The target is a bacterial polymerase nucleotidyl transferase domain-containing protein.

Target sequence: MAAEKTKLIKTIDKFIKETNKRFAIKRVVLFGSFVDGRYKKYSDIDLAVVSDGFKNMNYFDRLVALGTIAWKTKTTEIEALGFTEKEYKKADDMDILGEIKKNGKIIYENTALYRRNKDSAK

Starting nanobody, numbered sequentially along the chain: QVQLVESGGGSVQAGGSLRLSCAASGVTGGIRLMGWFRQAPGKQREFVAAIDIRLGANYYADSVKGRFTITRDNAKNTMYLQMDSLKPEDTAVYYCNAAITDPDTPEPSYWGQGTQVTVSS

The two are predicted to dock like this:
Amino acid sequence: MAAEKTKLIKTIDKFIKETNKRFAIKRVVLFGSFVDGRYKKYSDIDLAVVSDGFKNMNYFDRLVALGTIAWKTKTTEIEALGFTEKEYKKADDMDILGEIKKNGKIIYENTALYRRNKDSAK
Amino acid sequence: QVQLVESGGGSVQAGGSLRLSCAASGVTGGIRLMGWFRQAPGKQREFVAAIDIRLGANYYADSVKGRFTITRDNAKNTMYLQMDSLKPEDTAVYYCNAAITDPDTPEPSYWGQGTQVTVSS
């Protein structure tokens, strides 16, 4: 448990650091099996990355860009989706982002109050 | 290597329907997202619809919501776009796209050659 949690945090931090170089991240939300109790030992790490750097990119280009970063950083257990802040704020219950916003856990947020405490959104 | 082959394009009157197919072959195990884009003459290629294969979530451009439905046949590794209530502005070449997160593939996106859809007023 402690070793697995340390690997999870290290993997996510590595991905976020590299992603932040290209897309100024406003927020990262963990969702999927780690949040909804359907966890398996080798489950992928599902992240929603919120950044206005995605503003002029379609969903496919966002998935490719984030997947390329995961490949580059050797964090391919991360399966990341990209959204703009406008999309995140506008999300409703009828799409995947609405579900993520409702049931996910914010694990990174670029505000003065939350930058030093990644788990403050629990 | 993934190959994508579109079919089902054609000509139809406004208000009509067409069903596009995209068959994926080759090394397909890493495909995460499959979808459709379209490009009308003189315009930029635009997103139409996609399905996230792992999550089962569907995404639609606002211009096609309620008229277009994306589905996937897992057994045949084939994706469909049902296009109902077609309008002349839906006239375009429609491209299938697949996004892959497989670490052994340096090109995480694949495109079909396109299929023409023409909607007459």

Every structure and every effect on binding described here comes from computation rather than experiment.

What does p.Ser109Gln do in the binder's CDR3, where serine only grazes target Val64?

Prediction: Computed binding goes up, and this candidate becomes the reference against which edits are judged. Glutamine rests against Val64 and hydrogen-bonds to target Asp61, probably because its longer side chain brings an amide within reach of the carboxylate.

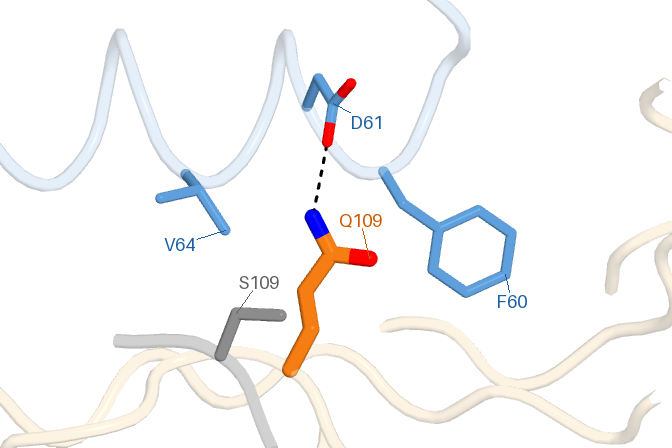
The p.Ser109Gln edit beside target Phe60, Asp61 and Val64, with the old side chain gray, the new one orange and target residues blue. Throughout, dashed lines are the polar contacts of just the one model drawn; the text counts only contacts that most of the models share.

How does p.Pro103Arg + p.Glu107Trp + p.Pro108Tyr fare? In CDR3, Pro103 lies against target Trp71, Pro108 meets target Val64, and Glu107 has no lasting partner.

Prediction: The candidate outperforms the reference in silico and replaces it. Trp107 settles onto target Leu63 and Val64, while Arg103 and Tyr108 form no persistent contacts. Covering a hydrophobic helix face with an indole is a plausible gain, though the edits' contributions cannot be separated.

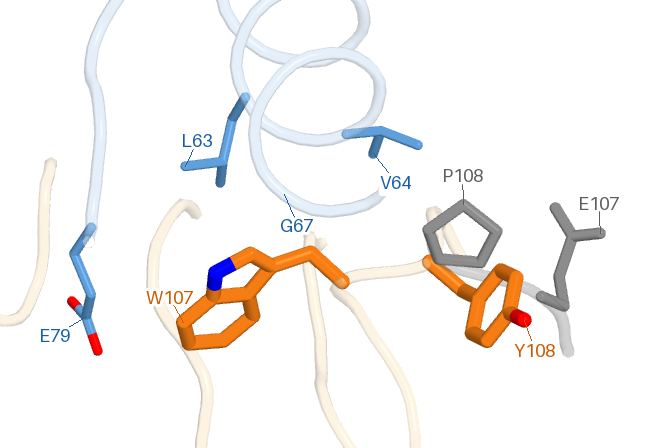
The p.Glu107Trp and p.Pro108Tyr edits near target Leu63, Val64, Gly67 and Glu79, with the old binder overlaid on the new pose.

What follows from p.Arg54Trp + p.Tyr59Asn + p.Thr105Ile? In CDR2, Arg54 forms salt bridges with target Asp44, Asp46 and Glu79, and binder Tyr59 touches target Tyr59 and Ile96. CDR3's Thr105 brushes target Trp71.

Prediction: Predicted affinity falls, so the reference stays. Trp54 leans on Glu79 without salt bridges, Asn59 loses Ile96, and Ile105 finds no partner. Removing a positive charge from an acidic patch is a likely contributor.

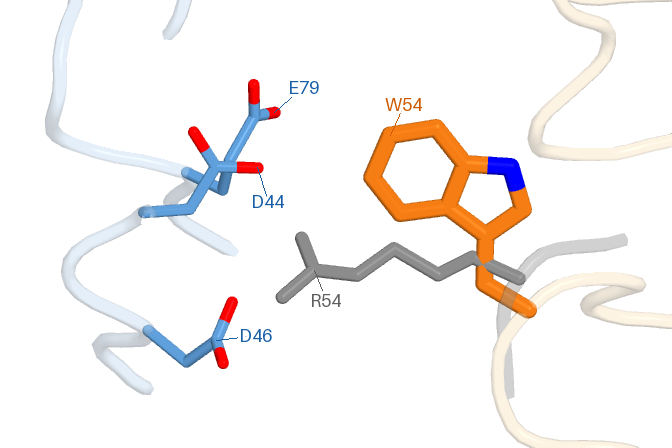
The p.Arg54Trp edit beside target Asp44, Asp46 and Glu79.

Does p.Ala99Val matter, given that this CDR3 alanine just reaches target Phe60 and Leu63?

Prediction: Computed binding is about unchanged, and the edit is not kept. Valine contacts Phe60, Leu63 and Val64, but binder Leu55 loses target Ile96 and binder Pro106 loses target Thr68. The gains and losses may cancel.

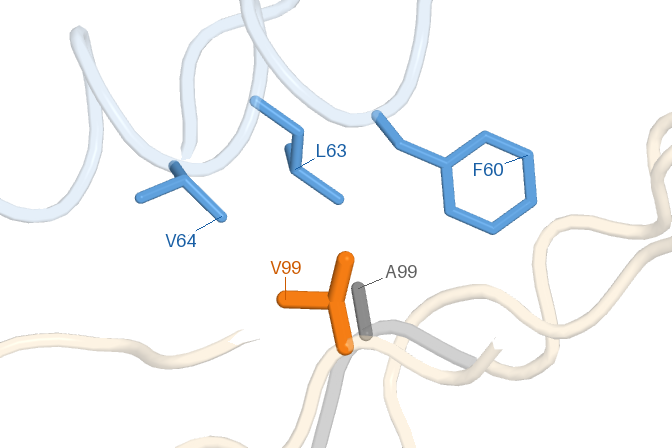
The p.Ala99Val edit with target Phe60, Leu63 and Val64.

What about p.Asn97Val + p.Trp107Leu + p.Gln109Phe, all in CDR3? Asn97 touches target Phe60, Trp107 covers Leu63 and Val64, and Gln109 contacts Phe60 and Val64 while hydrogen-bonding to Asp61.

Prediction: The candidate scores far below the reference. Val97 still meets Phe60, but Leu107 retains only Leu63, and Phe109 keeps the nonpolar contacts without the hydrogen bond. Reduced coverage and the missing polar link may both count.

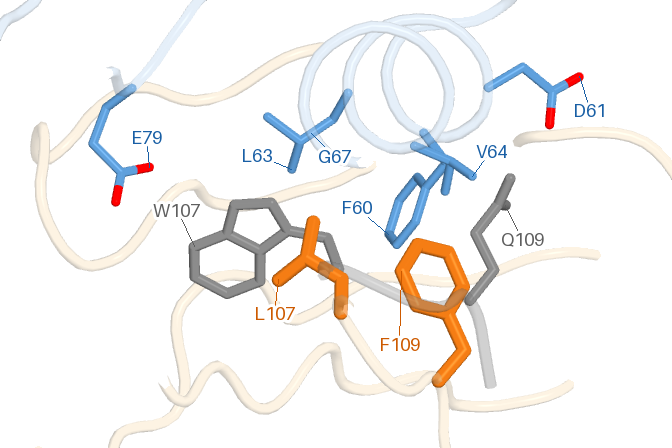
The p.Gln109Phe and p.Trp107Leu edits with target Phe60, Asp61, Leu63, Val64, Gly67 and Glu79.

How does the binder respond to p.Asp52Met + p.Arg54Lys + p.Ala99Tyr? CDR2's Asp52 skims target Leu81, Arg54 pairs with the acidic patch, and Ala99 lightly touches target Phe60 and Leu63.

Prediction: Computed binding goes down sharply, and the reference holds. The candidate cannot be placed reliably on the target, so contacts offer no explanation. Lysine preserves the charge at 54, but its effect cannot be separated from those of the bulkier residues at 52 and 99.

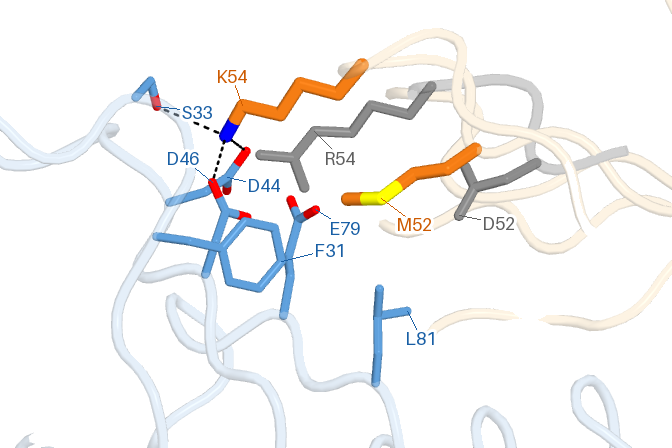
The p.Arg54Lys and p.Asp52Met edits with target Phe31, Ser33, Asp44, Asp46, Glu79 and Leu81.

Where does p.Asn58Thr + p.Asp104Gly + p.Thr105Phe lead? CDR2's Asn58 has no regular partner, while Asp104 and Thr105 in CDR3 graze target Trp71.

Prediction: This set is predicted to improve binding and becomes the reference. Gly104 makes a backbone hydrogen bond to Trp71, Phe105 only brushes that ring, and Thr58 remains unengaged. Binder Arg54 loses its bridge to target Asp44. Glycine's flexibility may let the loop approach Trp71, although no candidate tests that edit alone.

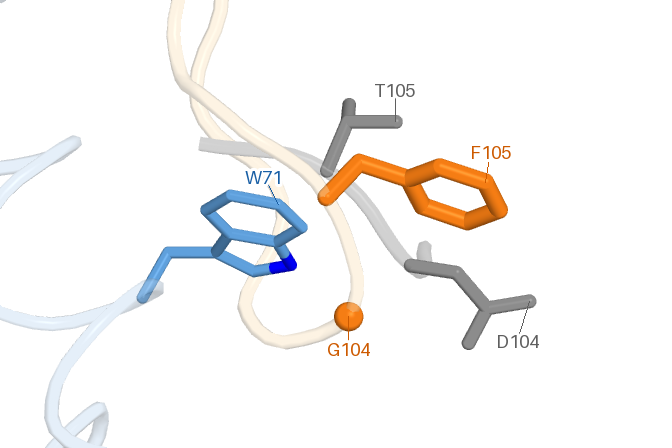
The p.Asp104Gly and p.Thr105Phe edits beside target Trp71.

What is the effect of p.Ala57Ser, where the CDR2 alanine sits against target Ile96?

Prediction: The candidate scores level with the reference and is not adopted. Serine keeps the Ile96 contact, suggesting that either small side chain fits.

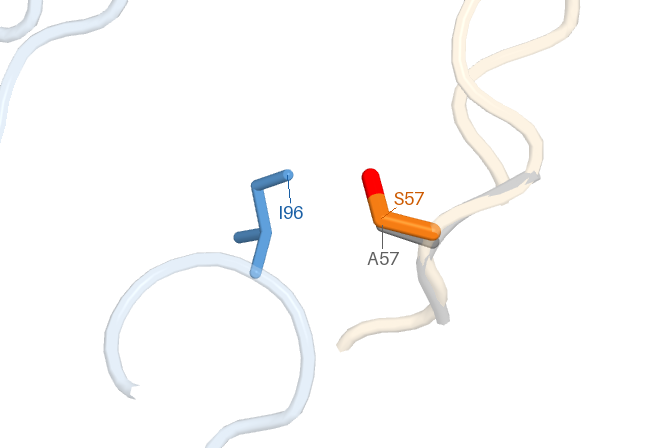
The p.Ala57Ser edit beside target Ile96.

How does p.Arg32Lys compare? This CDR1 arginine lies along target Leu63 and forms a salt bridge with target Glu79.

Prediction: It underperforms in silico, leaving the reference in place. Lysine keeps both interactions, so the contacts do not readily explain the drop. Arginine's broad guanidinium group may suit the carboxylate better than lysine's compact charged tip.

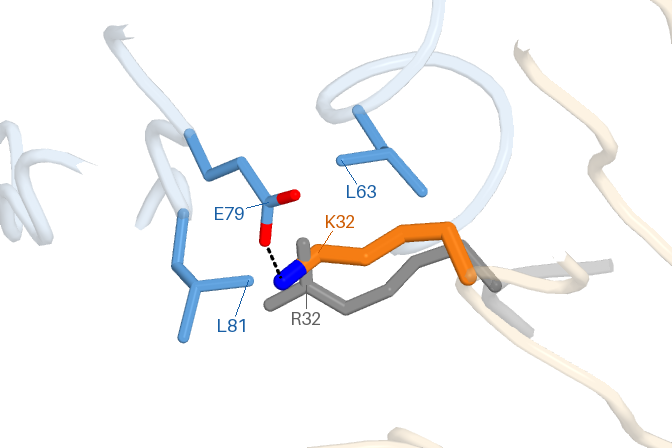
The p.Arg32Lys edit with target Leu63, Glu79 and Leu81.

What happens with p.Arg32Lys + p.Leu55Phe + p.Ala57Ser? Arg32 engages target Leu63 and Glu79, CDR2's Leu55 touches target Phe31 and Ile96, and Ala57 also meets Ile96.

Prediction: Predicted affinity falls, and the set is dropped. Lys32 bridges to Glu79 but leaves Leu63, Phe55 adds target Asp46 to its contacts, and Ser57 stays on Ile96. The lysine, unfavorable alone, could account for the result.

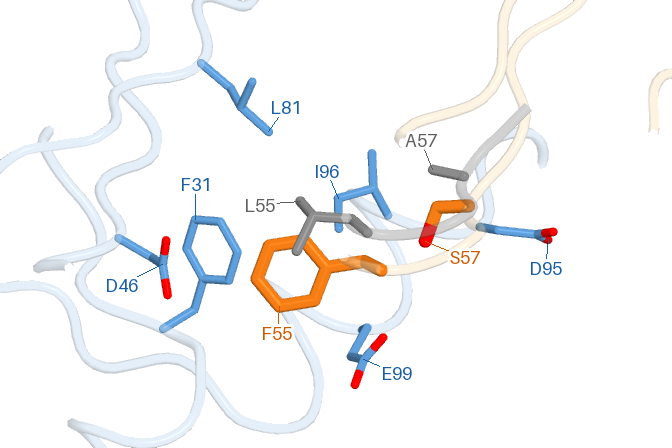
The p.Leu55Phe and p.Ala57Ser edits with target Phe31, Asp46, Leu81, Asp95, Ile96 and Glu99.

And p.Gly29Ser + p.Arg32Lys + p.Ala57Ser? CDR1's Gly29 has no consistent partner, Arg32 meets target Leu63 and Glu79, and Ala57 touches target Ile96.

Prediction: This candidate scores below the reference. Ser29 remains unengaged, Ser57 keeps Ile96, and Lys32 holds Glu79 without Leu63. The lysine is again the likeliest cause.

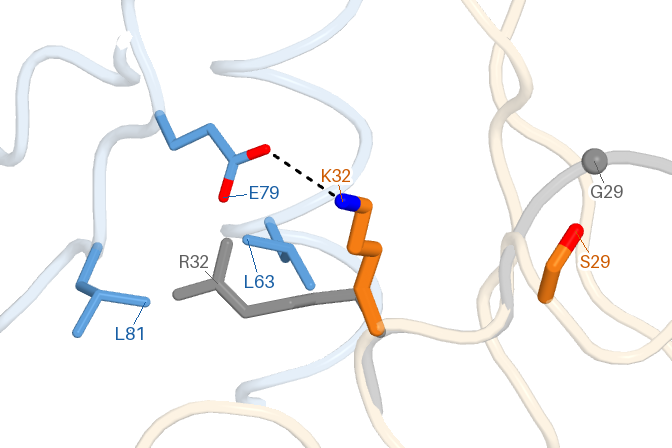
The p.Arg32Lys and p.Gly29Ser edits with target Leu63, Glu79 and Leu81.

What does p.Leu33Val do in CDR1, where leucine nestles against target Tyr59, Phe60 and Leu63?

Prediction: The edit is predicted to impair binding severely and is discarded. Valine touches the same residues, but binder Phe47 loses target Tyr59 and binder Leu55 loses target Phe31. Leucine's particular length and shape may be needed to seat the surrounding interface.

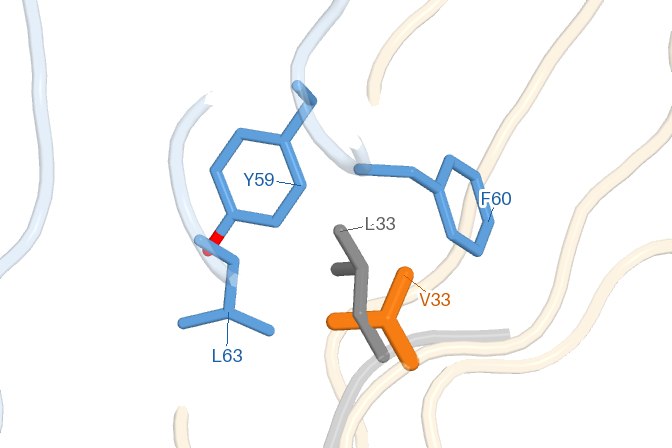
The p.Leu33Val edit with target Tyr59, Phe60 and Leu63.

How does p.Met34Tyr + p.Arg54Tyr + p.Gln109Phe turn out? CDR1's Met34 grazes target Phe60, Arg54 bridges to Asp46 and Glu79, and Gln109 touches Phe60 and Val64 and hydrogen-bonds to Asp61.

Prediction: It underperforms the reference by a wide margin. No dependable binding arrangement emerges, so the new contacts are unknown. Tyr54 lacks arginine's charge and Phe109 lacks glutamine's amide, either of which could contribute, as could the ring at 34.

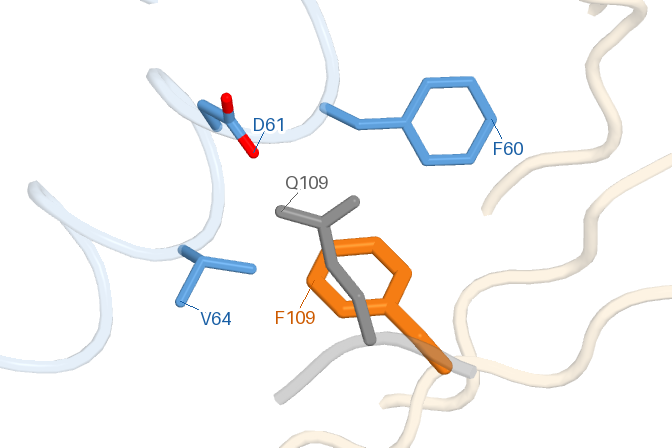
The p.Gln109Phe edit with target Phe60, Asp61 and Val64.

What comes of p.Ala98Phe, at a CDR3 position only lightly in touch with target Phe60?

Prediction: Computed binding goes down steeply, and alanine stays. The new ring still only skims Phe60, while binder Gly104 loses its hydrogen bond to target Trp71. Bulk at the base of CDR3 may displace the loop.

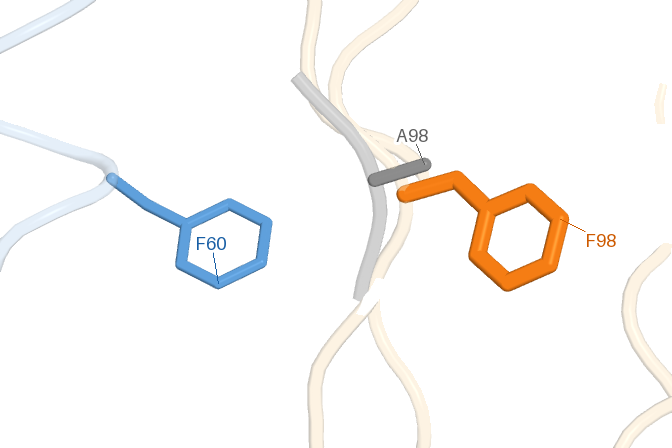
The p.Ala98Phe edit beside target Phe60.

How does p.Arg32Thr + p.Leu55Phe + p.Tyr108Asp perform? Arg32 engages target Leu63 and Glu79, Leu55 meets Phe31 and Ile96, and CDR3's Tyr108 brushes Val64.

Prediction: Predicted affinity falls far below that of the reference. Thr32 keeps Leu63 but has no salt bridge, Phe55 adds Asp46, and Asp108 makes no lasting contact. Binder Gly104 also loses its bond to target Trp71. The missing charge at 32 is a plausible part of the cost.

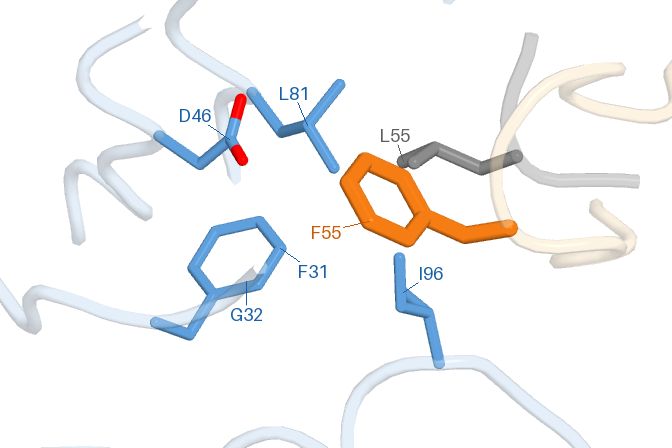
The p.Leu55Phe edit with target Phe31, Gly32, Asp46, Leu81 and Ile96.

What does p.Arg32Ser do by itself to the position that contacts target Leu63 and Glu79?

Prediction: The candidate scores far below the reference. Serine gives up the salt bridge and hardly reaches Leu63. Since lysine costs less, both length and positive charge appear to matter, with arginine supplying them best.

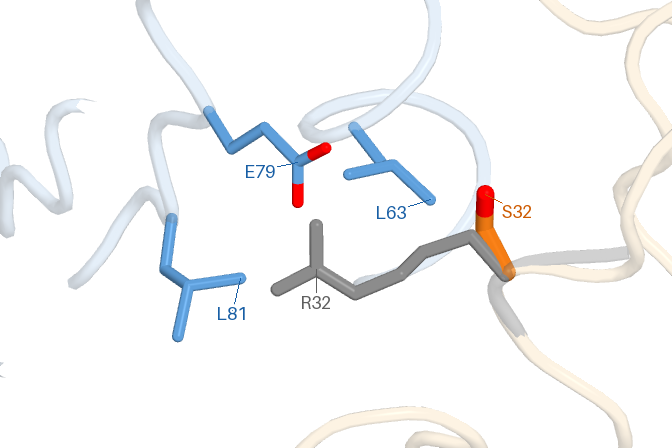
The p.Arg32Ser edit with target Leu63, Glu79 and Leu81.

What is the result of p.Leu33Phe + p.Gly35Ile + p.Asn97Asp? Leu33 meets target Tyr59, Phe60 and Leu63, nearby Gly35 grazes Phe60, and Asn97 rests against that same ring.

Prediction: The set is predicted to impair binding greatly and is not kept. The binder shifts on the target: Phe33 trades Phe60 for Leu81, Ile35 contacts Phe60, and Asp97 disengages. Added bulk and charge may spoil the hollow that receives Phe60.

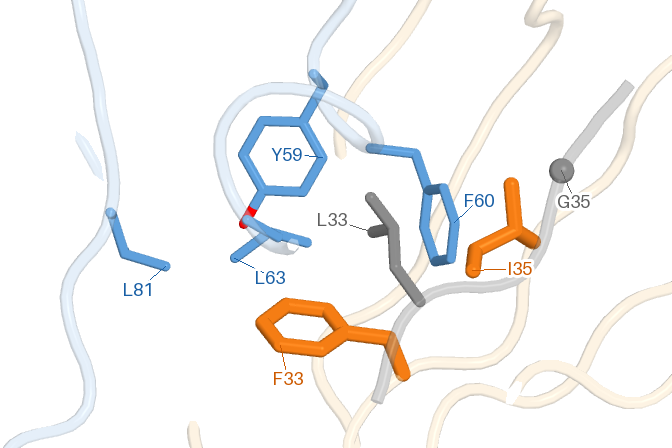
The p.Leu33Phe and p.Gly35Ile edits with target Tyr59, Phe60, Leu63 and Leu81.

What does p.Asp52Gly + p.Arg54Thr + p.Arg103Phe bring? Asp52 skims target Leu81, Arg54 bridges to Asp46 and Glu79, and Arg103 has no stable partner.

Prediction: Computed binding goes down heavily, and the reference stands. Thr54 scarcely reaches Glu79, neither Gly52 nor Phe103 engages the target, and binder Arg32 loses target Leu63. The lost salt bridges are the likeliest explanation.

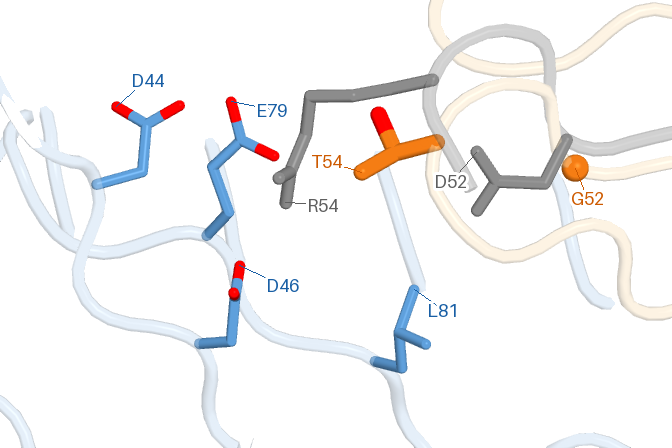
The p.Arg54Thr and p.Asp52Gly edits with target Asp44, Asp46, Glu79 and Leu81.

The best design overall carries p.Asn58Thr + p.Pro103Arg + p.Asp104Gly + p.Thr105Phe + p.Glu107Trp + p.Pro108Tyr + p.Ser109Gln. It scores far above the starting nanobody, with moderate confidence in the modelled interface.

Final sequence: QVQLVESGGGSVQAGGSLRLSCAASGVTGGIRLMGWFRQAPGKQREFVAAIDIRLGATYYADSVKGRFTITRDNAKNTMYLQMDSLKPEDTAVYYCNAAITDRGFPWYQYWGQGTQVTVSS

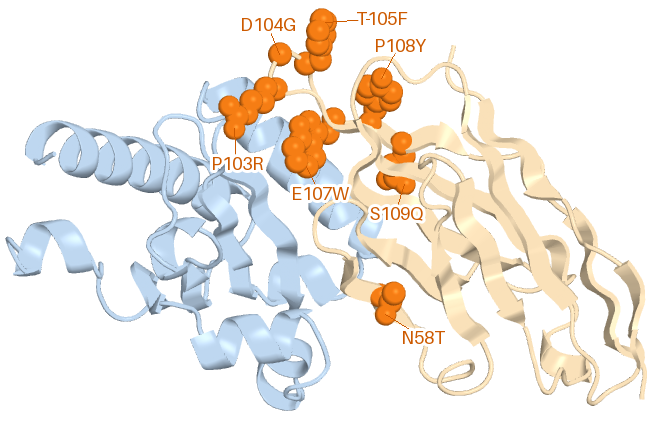
The whole final complex, with the target pale blue, the binder pale orange and side chains that differ from the start as orange spheres.

For this target, the predictions favor a close fit around its helical Tyr59, Phe60, Leu63 and Val64. Binder Leu33, framework Phe37 and Phe47, Ala50 and Asn97 surround Phe60, while Trp107 spreads across Leu63, Val64 and Gly67. Binder Leu55, Tyr59 and a small residue at 57 cover target Ile96.

Beside this hydrophobic surface, they favor arginine at binder 32 for target Glu79, and at 54 for Asp46 and Glu79, although 54 is only ever edited alongside other positions. In CDR3, they favor glutamine at 109 for target Asp61, and a loop whose Gly104 backbone and Pro106 meet target Trp71.

The predictions argue against replacing either of those arginines, even with lysine, resizing Leu33, putting a large ring at 98 or crowding Phe60. Extra hydrophobic contact alone, as with valine at 99, need not raise predicted affinity.